The target was the S-adenosyl-methyltransferase MraW from Bacilli.

Target sequence: MSAFEDSIEQAIELVKVDGRISVITFHSLEDRLCKQVFQEYEKGPEVPRGLPVIPEAYTPKLKRVNRKPITATEEDLDDNNRARSAKLRVAEILK

Starting minibinder sequence: MDKEILKLFIKFLEFLPKEAKEQGISIYEVAAELIAEALRKDEIKESDPKNVGGSYAMIFYVPDEEDPENGKDVYYLIWSDENGKLYFKRFKQ

Predicted complex (target, then binder):
Amino acid sequence: MSAFEDSIEQAIELVKVDGRISVITFHSLEDRLCKQVFQEYEKGPEVPRGLPVIPEAYTPKLKRVNRKPITATEEDLDDNNRARSAKLRVAEILK
Amino acid sequence: MDKEILKLFIKFLEFLPKEAKEQGISIYEVAAELIAEALRKDEIKESDPKNVGGSYAMIFYVPDEEDPENGKDVYYLIWSDENGKLYFKRFKQ
């Protein structure tokens, strides 16, 4: 597990219910990894077939606040090339 | 809360590159200096998430552009507790 993925997973564990995690990336690889980690925790564990009620252990840990990454607009950034590549993803902890 | 996070994001994106350009150093070095200064002022504390939880966390990635063959990227996890006390942890790749 990369250090980047490890930091996101530790954030997911530390944040209380209704709390939020903001991840800022400057590289498309990190943005894709962040998306994948959030999707995995939003999906939750595979639910066994035949259960009459879904146990809480199988419900999602988080939900994504934004499905597409938030980027800066040109009005917000005049002369900042690094900021043009920056992306923000936010998740909210459900349990 | 989304508006608050976006405002912080924009301020962060404005400050770090501008300061790096003015000092002739990398964004990584500016981020490290900010954390070190906050530590000296007792405004943030290095900690482990297992020991201290919180309601808000931010992850910031800093590539090592000055030593691409041997350097390691650094990720900062910064979070706050319910009293507004700030904590951080560094992760090296």

All structures and binding outcomes described here were computed, and none was measured.

The first design combined P49I and Q93V, and was predicted to be very harmful. In the starting binder, these loop residues lay against target helices, Pro49 on Leu14 and Gln93 on Ala3. The variant could not be placed reliably on the target, so its contacts offered no explanation and neither substitution could be singled out. The starting sequence remained the working design.

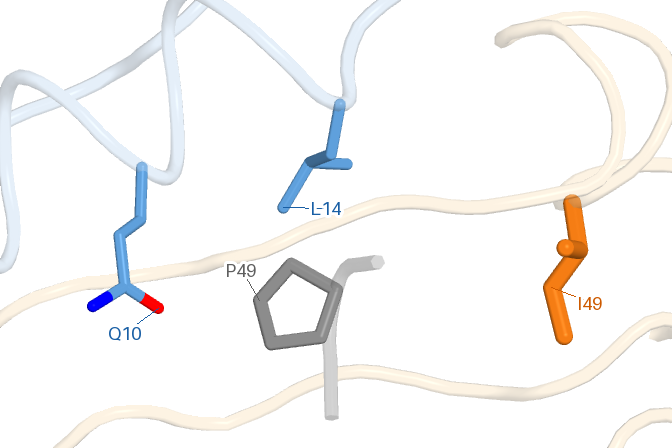
P49I, laid onto the earlier pose near target Gln10 and Leu14, with the old side chain in gray, the new one in orange and target residues in blue. The close-ups each come from a single predicted structure, whose polar contacts are dashed; the description keeps to bonds found in a majority of the models.

A57L, in the binder's first strand, underperformed in silico. Ala57 had formed backbone hydrogen bonds with target Arg20 and Ser22, pairing this strand with a strand of the target. No dependable binding mode emerged with leucine. A larger side chain may be hard to accommodate where two backbones must approach so closely, and alanine was retained.

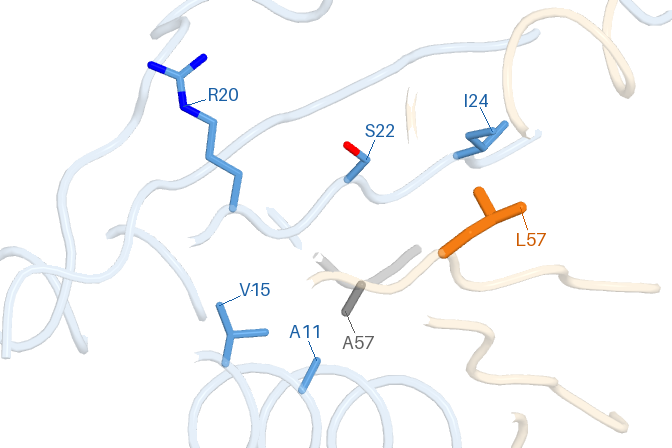
A57L, laid onto the earlier pose, with target Ala11, Val15, Arg20, Ser22 and Ile24.

With Y61P, farther along the same strand, the modelled interface improved greatly. Tyr61 had rested against target Glu30, whereas Pro61 packed on target Phe26. Proline's compact ring suits an aromatic neighbor and restricts the backbone, either of which could have contributed. Elsewhere, binder Asp73 gained a salt bridge to target Arg82, and binder Pro49 and Phe91 reached target Gln10 and Ala3, respectively, although the binder's first helix lost contact with target Ala86 and Lys87. Y61P entered the working design.

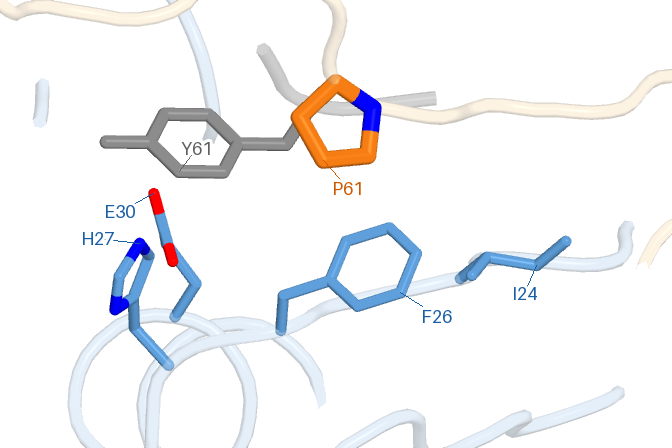
Y61P with target Ile24, Phe26, His27 and Glu30.

The pair N51V and W79M was expected to reduce affinity. Binder Asn51, in a loop, had only grazed target Glu13 and Leu14, and valine made no lasting contact. In the second strand, Met79 still met target Leu14, as tryptophan had. The binder shifted, bringing its first helix against target Asp76, Arg82 and Ala83. Methionine may have covered Leu14 less well than a broad ring, but the substitutions were not separated, and both were dropped.

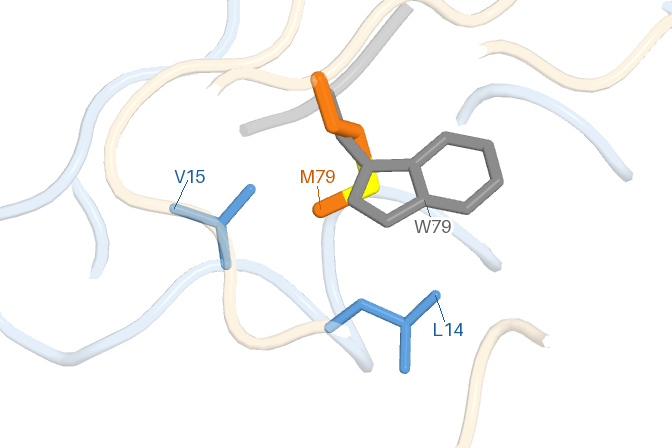
W79M beside target Leu14 and Val15.

When A57L was combined with W79A, the modelled interface deteriorated sharply. In the working design, Ala57 touched target Ala11 in addition to making its backbone bonds, and Trp79 covered target Leu14. The variant had no reliable placement and was discarded. Crowding at position 57 together with lost hydrophobic cover at position 79 was a plausible cause.

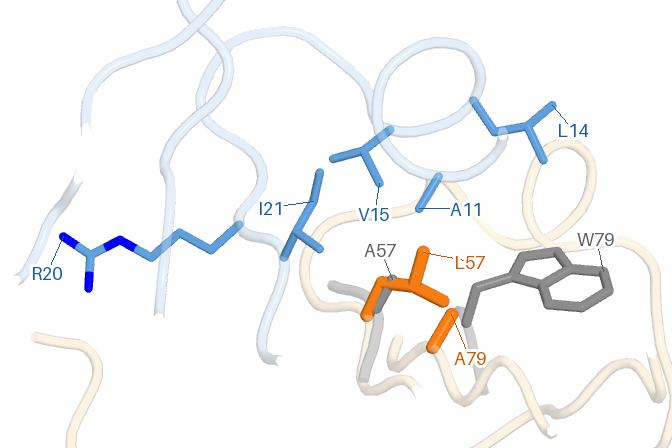
A57L and W79A with target Ala11, Leu14, Val15, Arg20 and Ile21.

I27Y, in the second helix, was predicted to be harmless. Ile27 had no persistent target contact in the working design, while tyrosine lay against target Arg20. Binder Phe15 also reached target Ala72, and binder Ile25 met target Asn66 and Ile70. These additions brought no computed advantage, and the substitution was not kept.

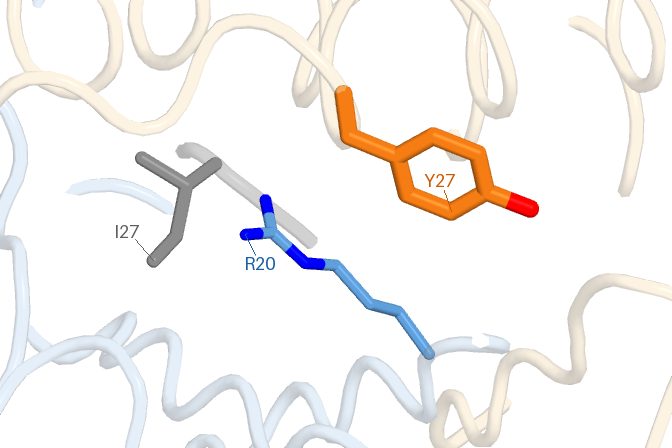
I27Y near target Arg20, with the old binder laid onto the new pose.

L6Q, in the first helix, left the expected affinity essentially unchanged. Leucine had lacked a stable partner, whereas glutamine packed against target Ile70 and hydrogen-bonded to the backbone of target Thr71. Such a bond may do little more than replace one made with water. The working design kept Leu6.

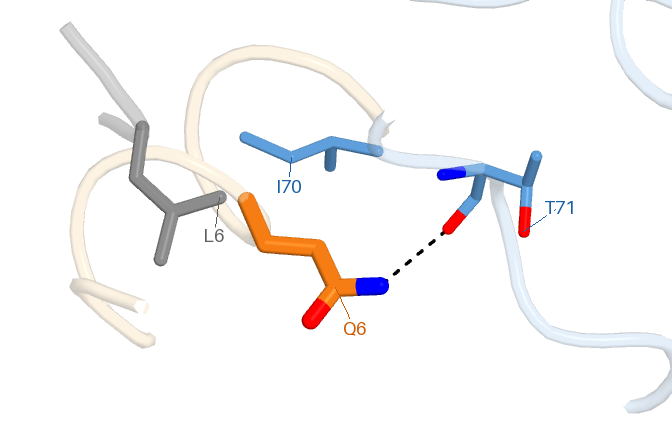
L6Q with target Ile70 and Thr71.

A design carrying F9M and G54A performed on a par with the working design in silico. In the first helix, Phe9 had packed on target Ile24, a contact methionine did not maintain. In the loop before the first strand, Ala54 kept glycine's backbone bond to target Lys16, added one to target Leu14, and touched target Leu14 and Val15. A loss and a gain may have cancelled, or both may have been minor. Neither substitution was carried forward.

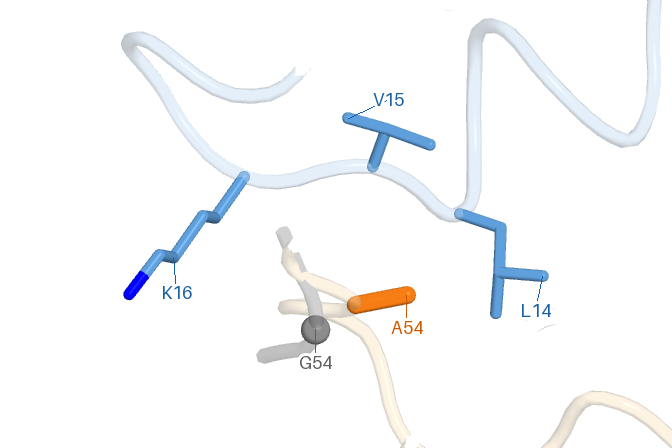
G54A beside target Leu14, Val15 and Lys16.

With E14D, the modelled interface neither improved nor deteriorated. Neither acidic residue at this first-helix position engaged the target steadily, which probably explained the tolerance for a shorter side chain. The binder shifted, with its Ile5, Phe15 and Pro61 meeting target Phe26, Ile70 and Ile24, respectively, but the working design was not replaced.

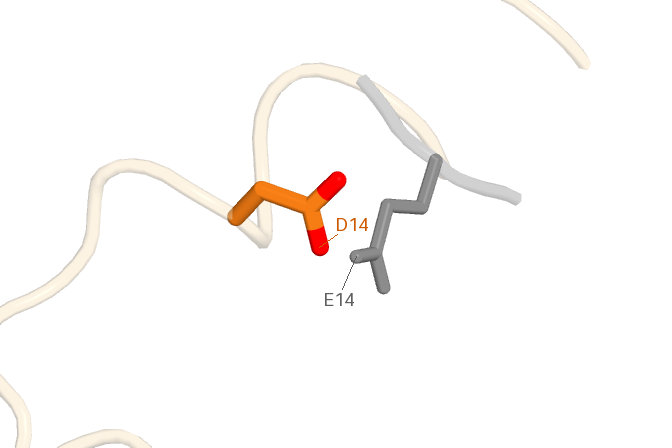
E14D, with the old binder laid onto the new pose and no target residue close enough to be drawn.

A57I and P61S, both in the first strand, were together expected to reduce affinity severely. Ile57 kept the backbone bonds to target Arg20 and Ser22 but contacted target Val15 instead of Ala11. Ser61 exchanged proline's packing on target Phe26 for a backbone bond to target Ile24 and a hydrogen bond to target Glu30. The binder moved: its Ile59 lost target Ser7, and its Val52 replaced Gly54 as the backbone partner of target Lys16. The new polar bonds apparently could not offset the disturbed packing, though the share of each substitution was unknown. Both were rejected.

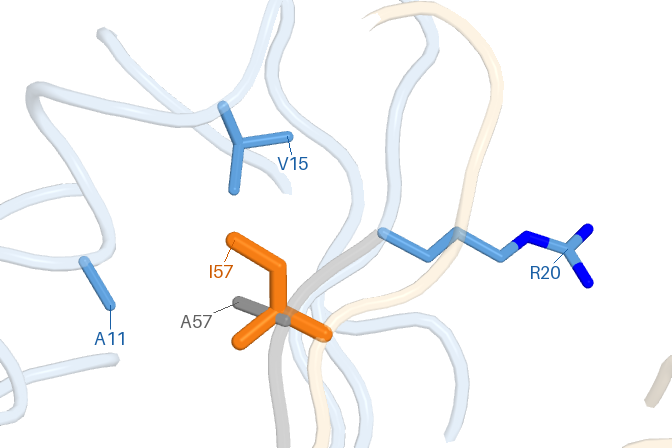
A57I with target Ala11, Val15 and Arg20.

The first-strand substitution Y56F was predicted to be harmless but offered no gain. Both rings merely brushed target Val15 and Arg20, suggesting that the hydroxyl mattered little to the interface. Tyr56 stayed in the working design.

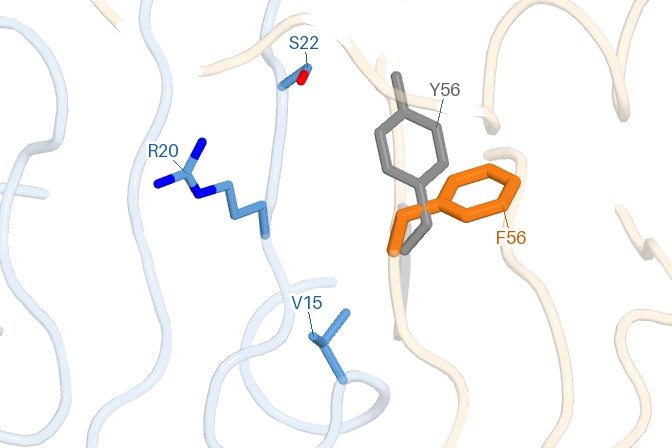
Y56F near target Val15, Arg20 and Ser22.

The design with P17V and S55E outperformed the working design in silico. In the first helix, Pro17 had scarcely reached target Asp76, whereas Val17 packed on target Asn80. Binder Phe9 regained target Ala86 and Lys87, and binder Leu13 met target Leu77, although the salt bridge from binder Asp73 to target Arg82 disappeared. In the first strand, Glu55 preserved serine's backbone bond to target Arg20. Removing a proline may have let the helix settle, and glutamate may have suited the positive charge of target Lys16 and Arg20, but neither effect was isolated. Both substitutions joined the working design.

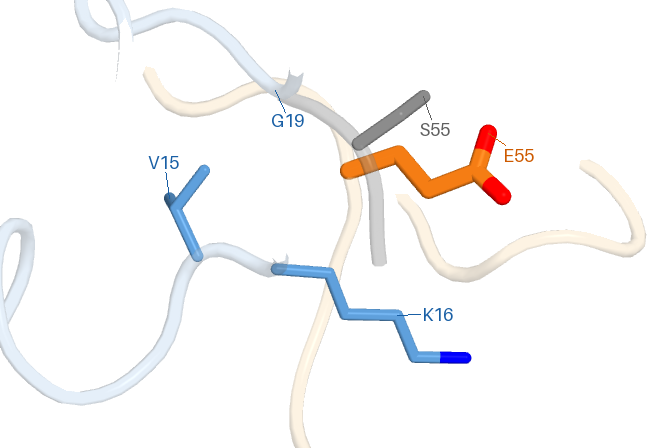
S55E with target Val15, Lys16 and Gly19.

The loop substitutions K50R and E65N had no appreciable effect on predicted affinity. Lys50 had made a glancing contact with target Gln10, and arginine found no regular partner. Position 65 had no steady contact before or after, its starting salt bridge to target Arg82 being already absent. Binder Pro68 newly touched target His27. Neither substitution was adopted.

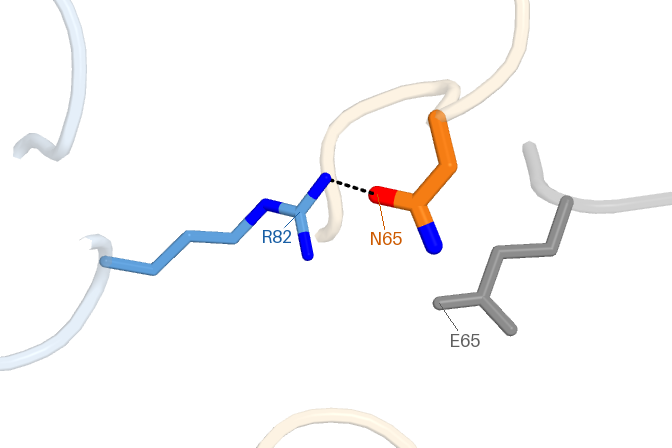
E65N and target Arg82, with the old binder laid onto the new pose.

Y75F, in the second strand, matched the working design in silico. Phenylalanine preserved the packing on target Ala3 and Phe4, and lay against target Glu30 where tyrosine had hydrogen-bonded to it. Meanwhile, target Lys16 switched its salt bridge from binder Glu82 to Glu55. The ring therefore seemed more important than its hydroxyl, and Tyr75 was left in place.

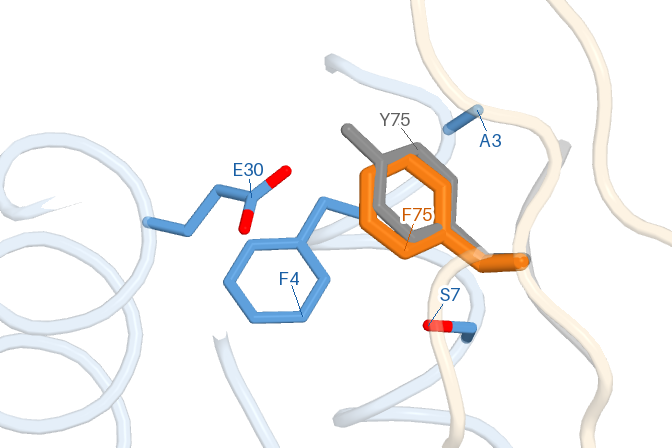
Y75F with target Ala3, Phe4, Ser7 and Glu30.

I59T, in the first strand, was predicted to be highly harmful. Ile59 had nestled among Phe4, Ser7 and Ile8 of a target helix and Val23 of the target strand. Threonine retained the backbone bonds to target Ser22 and Ile24, still touched Val23 and hydrogen-bonded to Ser7, but no longer reached Phe4 or Ile8. Nearby, binder Phe60 lost target Phe26, and binder Pro61 lost target Ile24. Because the strand pairing survived, the penalty probably arose from placing a smaller, polar side chain in a mostly hydrophobic pocket. Isoleucine was kept.

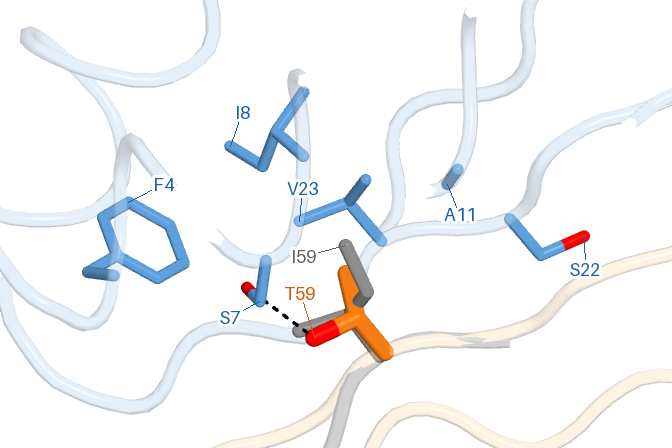
I59T among target Phe4, Ser7, Ile8, Ala11, Ser22 and Val23.

After F9Y and P61E were introduced together, the modelled interface deteriorated. Phe9 had contacted target Ile24, Ile70, Ala86, Lys87 and Leu88, whereas tyrosine met only Ile24 and Phe26. Along the same helix, binder Phe12 and Leu13 lost packing as Ile5 and Leu6 gained it. Glu61 still touched target Phe26 and hydrogen-bonded to target His27, but left Ile24 and put its negative charge near target Glu30. Repulsion, the rearranged helix contacts or both could have been responsible, and the pair was set aside.

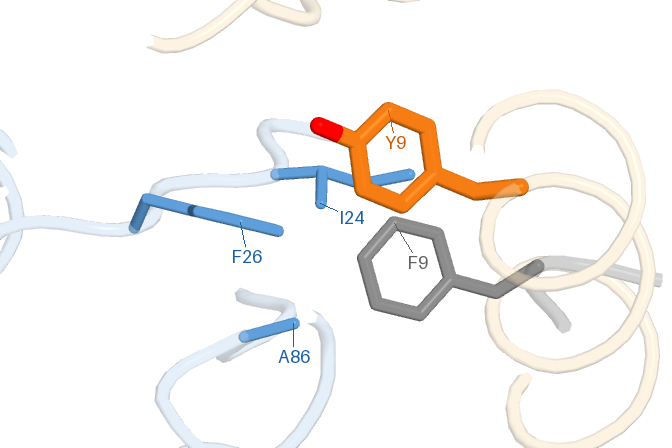
F9Y with target Ile24, Phe26 and Ala86, the old binder being laid onto the new pose.

M58W with F60I, in the first strand, underperformed in silico. Trp58 kept methionine's contact with target Ile24 and extended to target Ser22. Phe60 had covered target Ile24 and Phe26, but isoleucine only skimmed Ile24. Binder Ile59 also lost target Phe4. New contacts, including a salt bridge from binder Asp2 to target Arg20, apparently did not compensate. The cause could have been the missing ring at position 60 or the added bulk at 58, and neither substitution was retained.

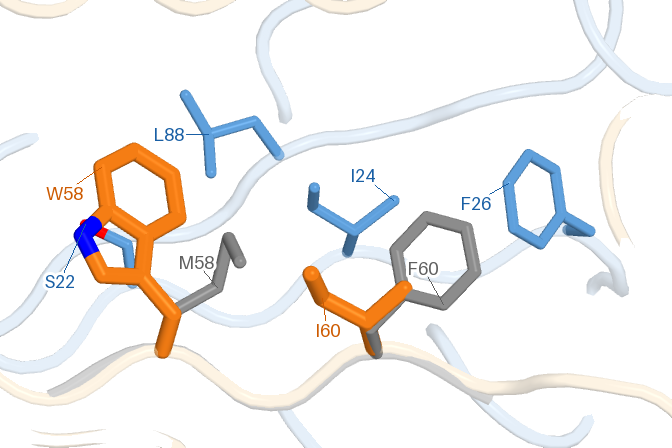
M58W and F60I with target Ser22, Ile24, Phe26 and Leu88.

The best design overall carried P17V, S55E and Y61P. It far outperformed the starting binder in silico, and its interface was predicted with confidence.

Final sequence: MDKEILKLFIKFLEFLVKEAKEQGISIYEVAAELIAEALRKDEIKESDPKNVGGEYAMIFPVPDEEDPENGKDVYYLIWSDENGKLYFKRFKQ

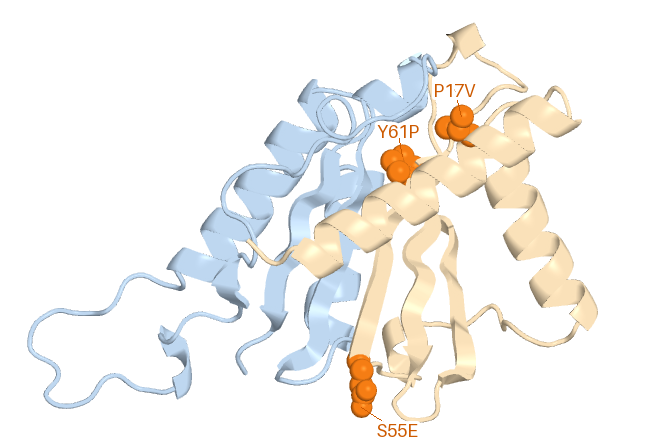
The whole final complex, with the target in pale blue, the binder in pale orange and the side chains that differ from the start as orange spheres.

Taken together, the predictions favored a binder whose residues 54, 55, 57 and 59 paired through their backbones with the target from Leu14 to Ile24, supported by closely fitting side chains. They favored a hydrophobic isoleucine at binder position 59, in the pocket formed by target Phe4, Ser7, Ile8 and Val23, and proline at 61 against target Phe26. A small alanine was preferred at 57, since every design with a larger residue there fared worse. Evidence from paired substitutions alone supported Trp79 over target Leu14, Met58 with Phe60 around target Ile24 and Phe26, and Val17 with Glu55. Either aromatic ring tried at binder position 75 served against target Ala3 and Phe4. Binder Phe9 packed widely, though it was not shown to be essential, while Leu77 and Phe91 covered the target's first helix and were never varied.

The predictions argued against bulk at binder position 57, a smaller polar residue at 59, and tyrosine or, less certainly, serine or glutamate at 61. Extra peripheral contacts alone brought no predicted benefit, and designs that traded hydrophobic packing along the paired strand for new hydrogen bonds were expected to bind more weakly.